# Reshaping a minibinder for CheW

The starting design is an 81-residue, three-helix minibinder that lays its third helix against CheW, a purine-binding chemotaxis protein from Bacillales.

Target sequence: MAEETADDYLKVIVFQLKEEEYAMEVDYIQSIERMQSVTRIPGVESYIIGVMNLRGIITPVIDLRKRFNIERFEYDEATRILVLNKDDNEIGFIVDGANDVMDIPVSEIEPTPEVVGGVAEEYLRGVVKLEDRLFTLLHLDKILNKSEEKKTGA

Starting binder: MSEEEIEEIREMIEKLKEIYKKVKQGELTEEEREYAIEKYVLDVLKIFGIDFENVYDLSEEEFAQFLWALIFVLEQMLENQ

This is the structural model for those sequences.
């Protein structure tokens, strides 16, 4: 009788914001795009860059560095737009790079015992330490549910 | 924005959400869609300076996402206030 302890795995895309590594479930990723023109929308938070026309679909675009209050930098050739889709709703997140897809053992996901940059706790799913790398695992899909009303502004 | 402008945006969001729900339920007629585009969607596009000439040609799924994107951006405008 061979009992294989199959750890549950989470397939994630790894991306960078500045010098830190982040990850999210690849299941929500519709596509990974290079930078393209974005129509600016006045009057929104600075991290809402605007909307882009992605193959005939209007998609809002968020700069994750600005959303998380991470030091600004110029976009470059490594810059990517992670296009998420959940329940047929699309949104794009600008990140500094996105080259790795890997399997994370669910048992290796630890609660976030430390503050991780400017990332709001509501988006934190956990942290994973593998070898010499630390990944902050996020629920970026939660921003797709942000249509719930807030009662007052700042 | 003034309180009047904020309330106008809230009302617009509510109307777009009603239309969006009907689209997702497969219950929006072509007459209702055309009315919604002319009454609400074109105004939002003007406010944002978005040039999107083929809004009448979108599939039902594309139109649903289009509405969702506009609602999302409008809600973010309210949070910025």
């Amino acid at each position: 009788m061979a009992e294989e302890t199959a750890d549950d795995y989470l397939k994630v895309i790894v991306f960078q914001l500045k010098e830190e590594e982040y990850a999210m479930e690849v299941d929500y990723i519709q596509s990974i795009e290079r930078m393209q023109s974005v129509t600016r929308i006045p009057g929104v938070e600075s991290y809402i860059i605007g909307v882009m026309n992605l193959r005939g679909i209007i998609t809002p675009v968020i700069d994750l560095r600005k959303r998380f209050n991470i030091e600004r930098f110029e976009y470059d050739e490594a810059t990517r737009i992670l296009v998420l889709n959940k329940d047929d709703n699309e949104i794009g997140f600008i990140v500094d790079g996105a080259n790795d897809v890997m399997d994370i053992p669910v048992s290796e996901i630890e609660p976030t015992p430390e503050v991780v940059g400017g990332v709001a706790e509501e988006y934190l799913r956990g942290v994973v330490k593998l070898e010499d790398r630390l990944f902050t695992l996020l629920h970026l899909d939660k921003i797709l549910n942000k249509s719930e009303e807030k009662k007052t502004g700042a | 924005m003034s309180e009047e402008e904020i309330e106008e945006i809230r009302e617009m969001i509510e109307k777009l959400k009603e239309i969006y729900k009907k689209v997702k339920q497969g219950e929006l007629t072509e007459e209702e869609r055309e009315y919604a585009i002319e009454k609400y969607v074109l105004d939002v596009l003007k406010i944002f300076g978005i040039d999107f000439e083929n809004v009448y040609d979108l599939s039902e799924e594309e139109f649903a996402q289009f509405l969702w994107a506009l609602i999302f951006v409008l809600e973010q405008m309210l949070e910025n206030q």

Structures and binding effects here are all computed, with none measured in the laboratory.

The binder's Trp68, Ala69 and Phe72 cover a hydrophobic patch around the target's Pro60. On one side, binder Gln65 hydrogen-bonds to the backbone of target Ile58 and Glu90; on the other, binder Asn80 meets the target's Gly43–Glu45 loop. The binder's first helix adds polar contacts, while its second helix and the following loop reach target Ile41 and Ile58.

Each step alters the parent sequence, meaning the best binder so far. Its changes are carried forward only if predicted affinity improves.

## Step 1

What follows from changing Trp68 to Leu and Phe72 to Met? Both aromatics rest on target Pro60 and Ile91, and Phe72 also reaches target Ile48 and Ile62.

The pair is expected to reduce affinity greatly, and the binder can no longer be placed reliably. Smaller, more flexible side chains probably cover this patch less well than rings do.

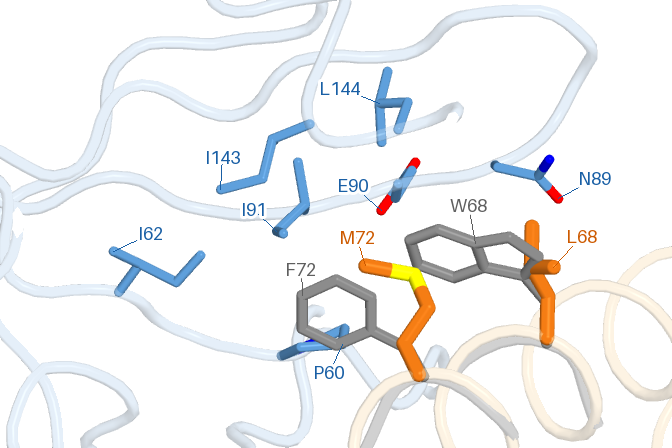
Trp68 to Leu and Phe72 to Met, overlaid on the parent's pose near target Pro60 and Ile91, with old side chains gray, new ones orange and target residues blue. Only one of the repeated predictions is pictured each time, with dashes for its possible hydrogen bonds; some don't hold up in repeat predictions, and the text doesn't count them.

## Step 2

Ala69 sits against target Ile58 and Pro60, and Asn80 hydrogen-bonds to the backbone of target Gly43. How do Ala69 to Leu and Asn80 to Phe fare?

They are expected to reduce affinity sharply, leaving the binding arrangement uncertain. Leucine may be too large for alanine's niche, and phenylalanine has no polar group to replace the amide.

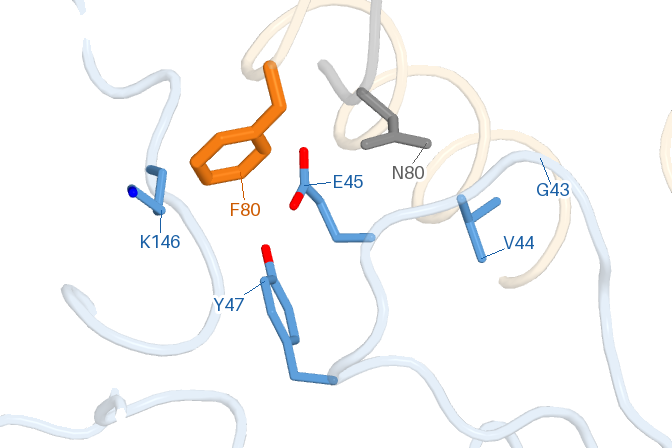
Asn80 to Phe beside target Gly43, Val44 and Glu45.

## Step 3

What is the effect of Glu75 to Leu with Met77 to Ala? Glu75 only grazes target Ser147, while Met77 leans on target Val44.

This step is expected to reduce affinity. Neither replacement stays in contact with CheW. Losing methionine's reach to the loop is a plausible cause, though the leucine may contribute.

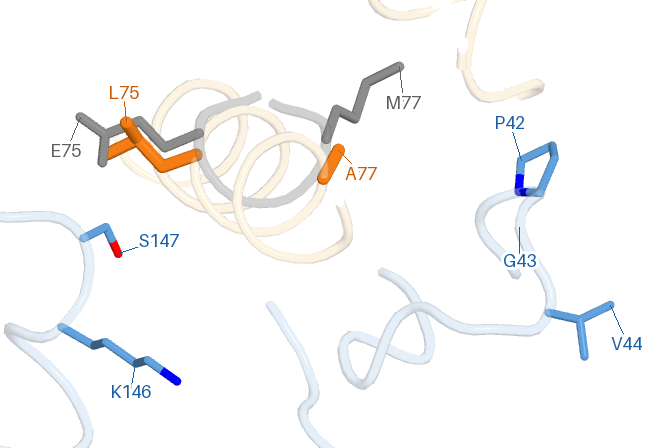
Glu75 to Leu and Met77 to Ala near target Val44 and Ser147.

## Step 4

Tyr20 hydrogen-bonds to target Asn89, and Glu79 brushes target Glu45, Tyr47, Lys146 and Lys150. What do Tyr20 to Arg and Glu79 to Asp do?

Together they are expected to enhance affinity, and both enter the parent sequence. Arg20 keeps the hydrogen bond, Asp79 just skims target Lys146, and binder Lys24 loses its salt bridge to target Asp88. Arginine might suit the acidic surroundings of Asn89, but the contacts do not explain the gain.

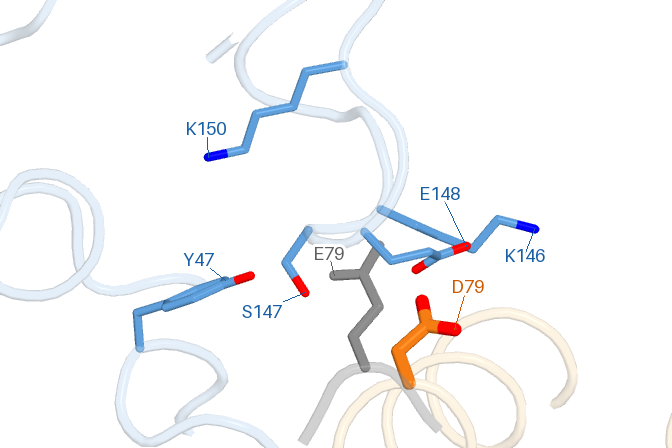
Glu79 to Asp near target Tyr47, Lys146 and Lys150.

## Step 5

How does the binder respond to Trp68 to Phe and Asn80 to Tyr? Trp68 covers target Pro60, Asn89 and Ile91, while Asn80 now bonds to the backbone of target Gly43 and Val44.

The combination is expected to enhance affinity and becomes the parent sequence. Phe68 keeps tryptophan's partners, and Tyr80 lies along the loop without those hydrogen bonds. Binder Ile50 and Phe72 regain target Ile41 and Ile62, respectively. A compact ring at 68 may let the helix settle more closely, though either change could be responsible.

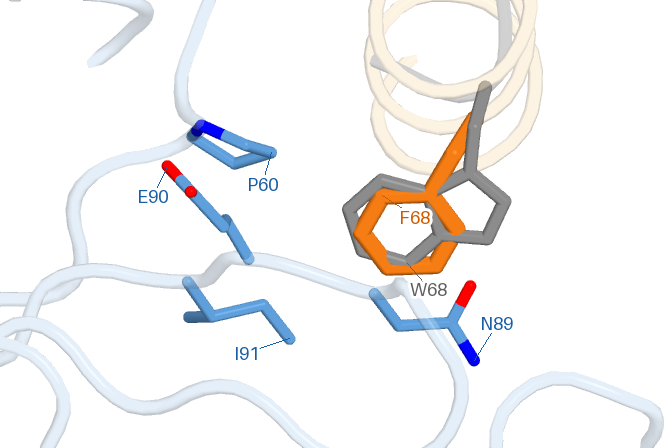
Trp68 to Phe against target Pro60, Asn89 and Ile91.

## Step 6

Gln65 bonds to the backbone of target Ile58 and Glu90, beside Phe68 on target Pro60 and Ile91. What comes of Gln65 to Tyr and Phe68 to Thr?

These changes are expected to reduce affinity substantially. Tyr65 bonds to target Asn85 instead, Thr68 hardly reaches CheW, and binder Arg20 releases target Asn89. The new contacts apparently cannot replace the backbone bonds and aromatic cover.

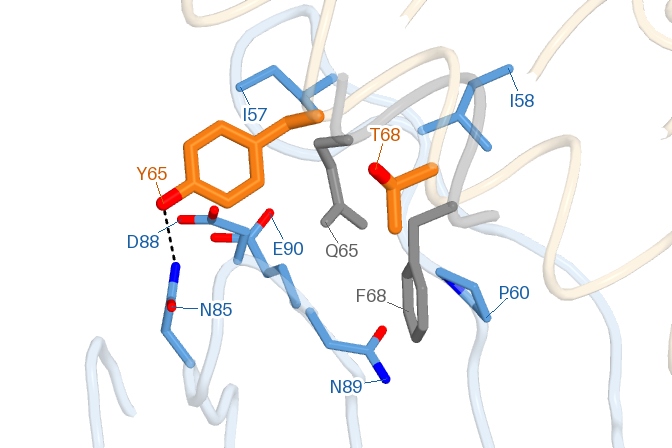
Gln65 to Tyr and Phe68 to Thr near target Ile58, Pro60, Asn85 and Glu90.

## Step 7

What about Gln65 to Asn and Phe68 to Ser, which replace the same backbone-bonding amide and the same ring on target Pro60?

This pair is expected to reduce affinity by a wide margin. Asn65 merely grazes target Glu90, and Ser68 bonds to the backbone of target Asp88. Asparagine, a carbon shorter than glutamine, probably falls short of the original partners, while serine leaves the hydrophobic patch less covered.

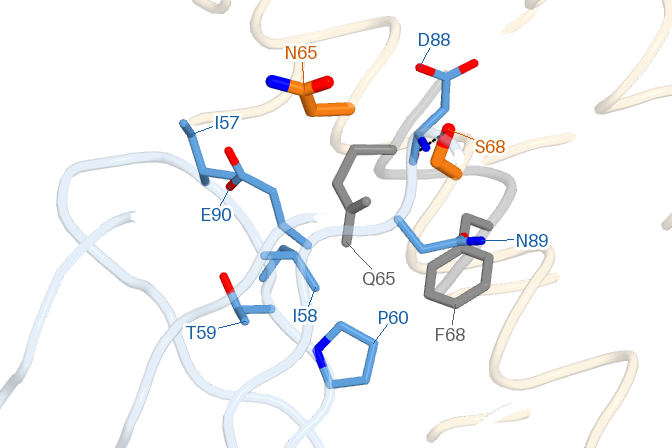
Gln65 to Asn and Phe68 to Ser near target Ile58, Pro60, Asp88 and Glu90.

## Step 8

Asp79 now has no lasting contact with CheW, whereas Tyr80 lies on the target's Gly43–Glu45 loop. What happens with Asp79 to Tyr and Tyr80 to Ser?

The result is expected to reduce affinity markedly. Tyr79 settles against target Lys146, but Ser80 scarcely meets the loop. The contact with lysine seems a poor exchange for holding the loop.

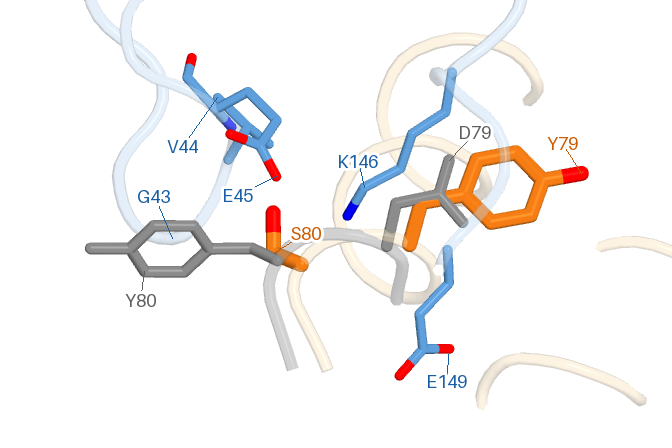
Asp79 to Tyr and Tyr80 to Ser near target Val44, Glu45 and Lys146.

## Step 9

Where do Phe48 to Leu and Tyr80 to Asn lead? Phe48, in the second helix, rests on target Ile41, and Tyr80 covers target Gly43 through Glu45.

They are expected to reduce affinity greatly. Leu48 still meets Ile41, but Asn80 only brushes target Glu45 and Ser46. Since asparagine held the loop in earlier designs, the smaller residue at 48 may be altering how the binder sits.

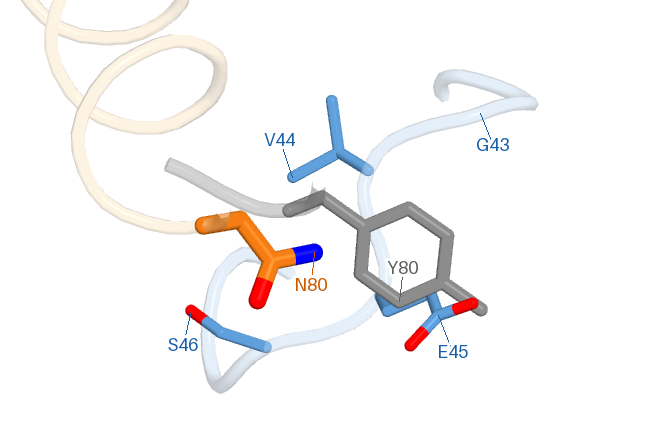
Tyr80 to Asn beside target Gly43 through Ser46.

## Step 10

Phe52 contacts target Asn53 and Ile58, and Ala69 fits against target Ile58 and Pro60. What results from Phe52 to Trp and Ala69 to Glu?

The step is expected to reduce affinity severely, and no dependable complex emerges. Glutamate would push bulk and charge into a hydrophobic niche, a likely penalty, while the larger ring at 52 may add crowding.

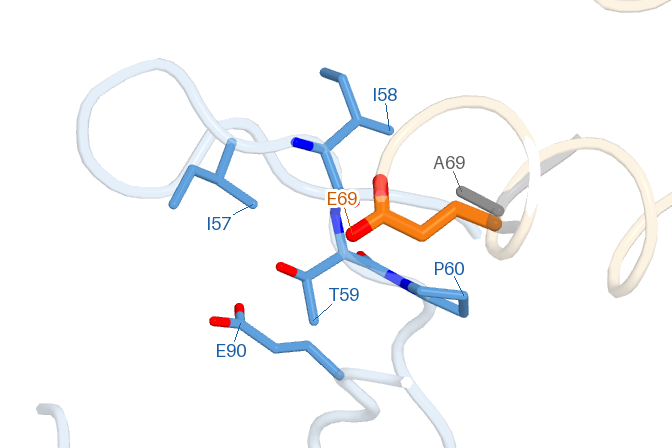
Ala69 to Glu, overlaid on the parent's pose near target Ile58 and Pro60.

## Step 11

What do Gln76 to Ser and Met77 to Ile bring? Gln76 lies against target Val44 and Ile48, while Met77 now touches target Gly43 and Val44 only lightly.

Affinity is expected to stay about the same, so the parent sequence stands. Both replacements contact Val44, and position 76 lets go of Ile48. Glutamine's length may be dispensable, or isoleucine may offset its loss.

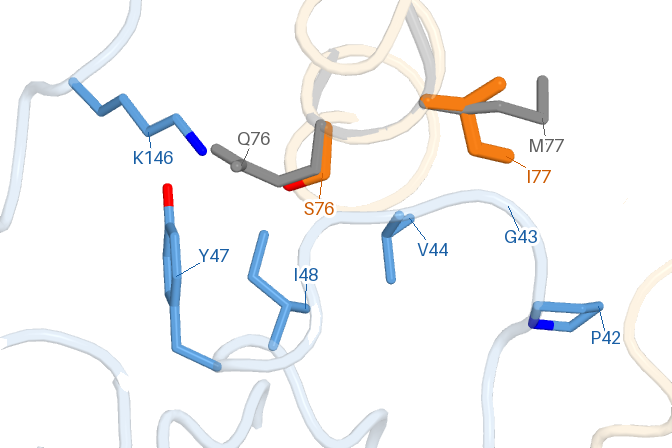
Gln76 to Ser and Met77 to Ile near target Val44 and Ile48.

## Step 12

With Gln76 on target Val44 and Ile48, and Tyr80 along the target's Gly43–Glu45 loop, what is the effect of Gln76 to Gly and Tyr80 to Asn?

This pairing is expected to enhance affinity, and both changes join the parent sequence. Gly76 forms a backbone-to-backbone hydrogen bond with target Glu45, and Asn80 bonds to the backbone of Gly43 and Val44. Removing the side chain at 76 probably lets the loop approach, even though binder Asp79 now meets the like-charged Glu45. The contrast with step 9 suggests that Asn80's value depends on its context.

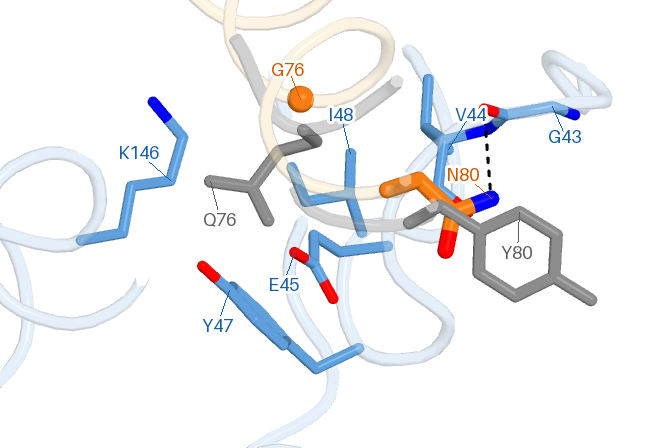
Gln76 to Gly and Tyr80 to Asn beside target Gly43, Val44 and Glu45.

## Step 13

How do Phe48 to Ile and Phe66 to Trp compare with the parent sequence? The phenylalanines rest on target Ile41 and Ile58, respectively.

The changes are expected to reduce affinity. Each replacement keeps its partner, but binder Phe68 loses target Ile91. Altered shapes at the flank may shift the central helix.

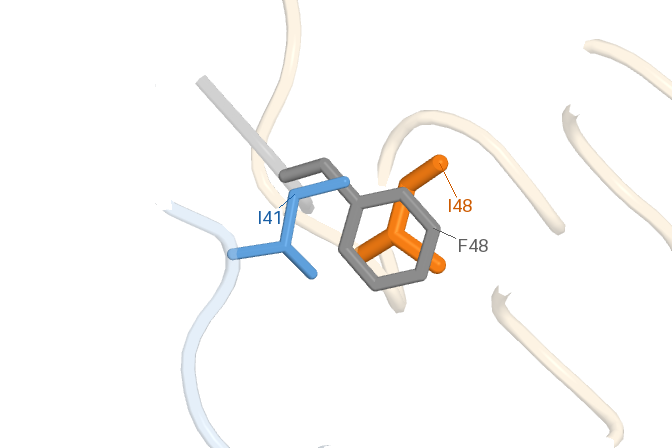
Phe48 to Ile against target Ile41.

## Step 14

Val73 touches target Ile41, and Met77 touches target Val44. What follows from Val73 to Tyr and Met77 to Leu?

They are expected to reduce affinity considerably. Tyr73 extends to Val44 and Leu77 adds target Gly43, yet binder Gly76 loses its backbone bond and Phe68 leaves target Ile91. Tyrosine's bulk may wedge the surfaces apart.

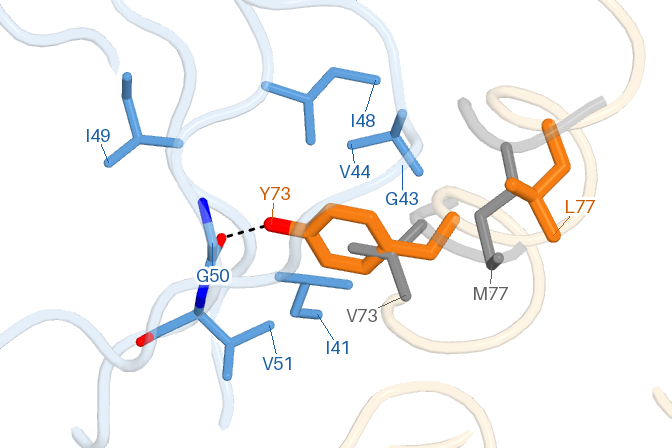
Val73 to Tyr and Met77 to Leu near target Ile41, Gly43 and Val44.

## Step 15

What happens with Phe52 to Leu and Phe72 to Ile? Phe52 spans target Asn53, Gly56 and Ile58, while Phe72 nests among target Ile48, Pro60, Ile62 and Ile91.

This step is expected to reduce affinity sharply. Leu52 retains only Ile58, and Ile72 only Pro60. Although hydrophobic, these side chains seem to lack the breadth and reach of the rings.

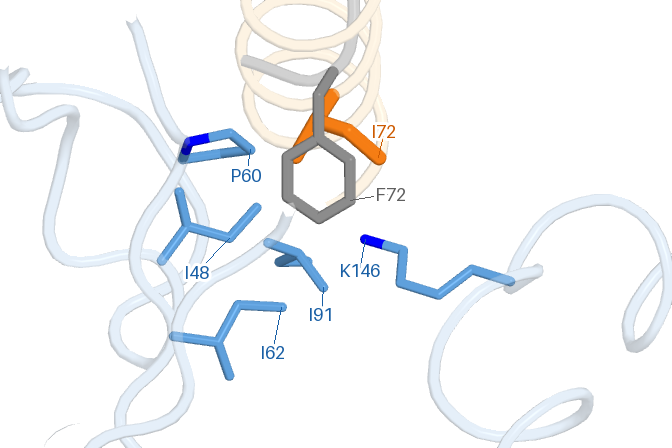
Phe72 to Ile among target Ile48, Pro60, Ile62 and Ile91.

## Step 16

Phe68 and Phe72 share the patch around target Pro60 and Ile91. What comes of Phe68 to Thr and Phe72 to His?

The two are expected to reduce affinity drastically, with no trustworthy placement of the binder. Threonine is small and histidine's ring is polar, so both probably match this oily surface poorly.

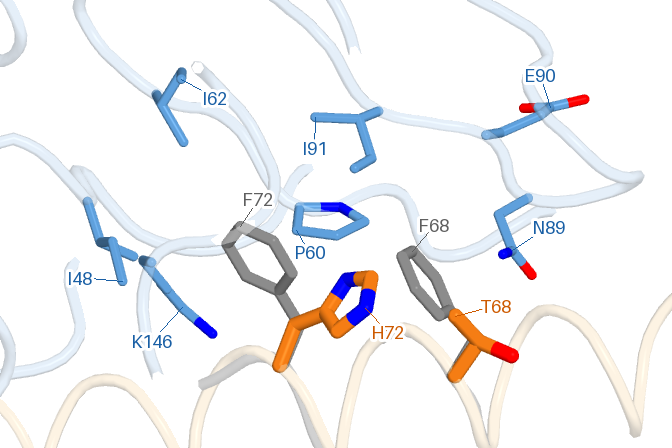
Phe68 to Thr and Phe72 to His, overlaid on the parent's pose near target Pro60, Ile62 and Ile91.

## Step 17

What do Ala69 to Gly and Gly76 to Ala do? Ala69 nestles against target Ile58 and Pro60, and Gly76 bonds to the backbone of target Glu45.

Moving a methyl group this way is expected to reduce affinity greatly. Gly69 hardly meets its partners, Ala76 touches target Val44 but lacks the Glu45 bond, and binder Gln65 loses its backbone bonds. The swap may leave a gap at 69 while holding the loop away at 76.

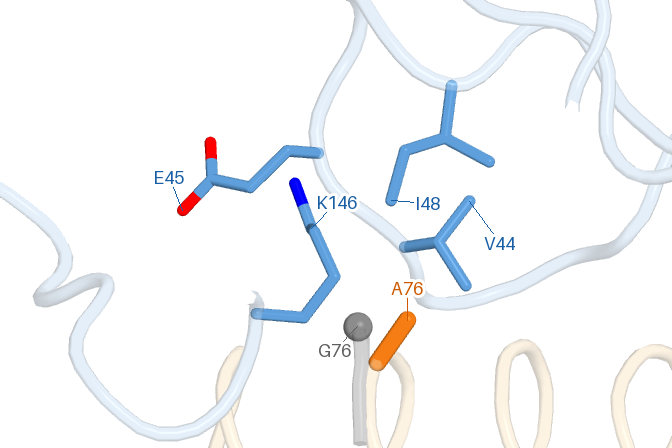
Gly76 to Ala beside target Val44 and Glu45.

## What CheW asks of a binder

The best design comes from step 12 and is expected to enhance affinity greatly over the start, with a confidently modelled interface. It carries Tyr20 to Arg, Trp68 to Phe, Gln76 to Gly and Glu79 to Asp, with Asn80 restored.

Final binder: MSEEEIEEIREMIEKLKEIRKKVKQGELTEEEREYAIEKYVLDVLKIFGIDFENVYDLSEEEFAQFLFALIFVLEGMLDNQ

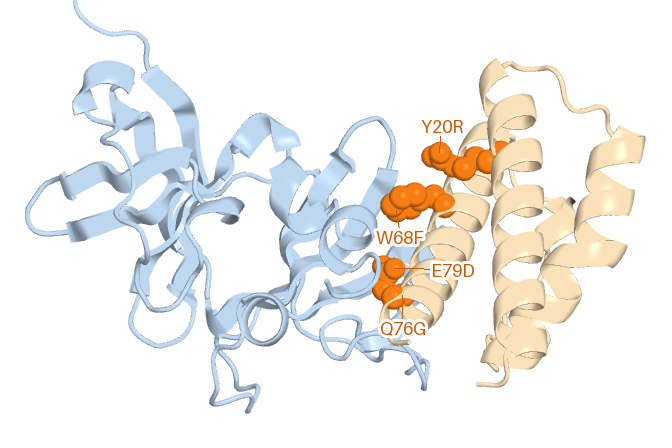
The final complex, with the target pale blue, the binder pale orange and side chains that differ from the start as orange spheres.

Because the changes came in pairs, preferences at single positions remain inferences. The predictions favor an aromatic center, with binder Phe68 and Phe72 covering target Pro60 and the nearby isoleucines. They also favor small hydrophobic residues at binder positions 69 and 73, and phenylalanines at 48, 52 and 66 against target Ile41 and Ile58.

Around that center, the favored polar contacts mostly engage the target's backbone: binder Gln65 reaches Ile58 and Glu90, while Gly76 and Asn80 hold the Gly43–Glu45 loop. Methionine or isoleucine at binder position 77 can rest on target Val44, and binder Arg20 bonds to target Asn89.

The predictions argue against replacing the central rings with aliphatic or polar side chains, adding bulk at 69 or 73, removing the methyl group at 69, shortening Gln65, or gaining peripheral contacts at the cost of the hold on the loop.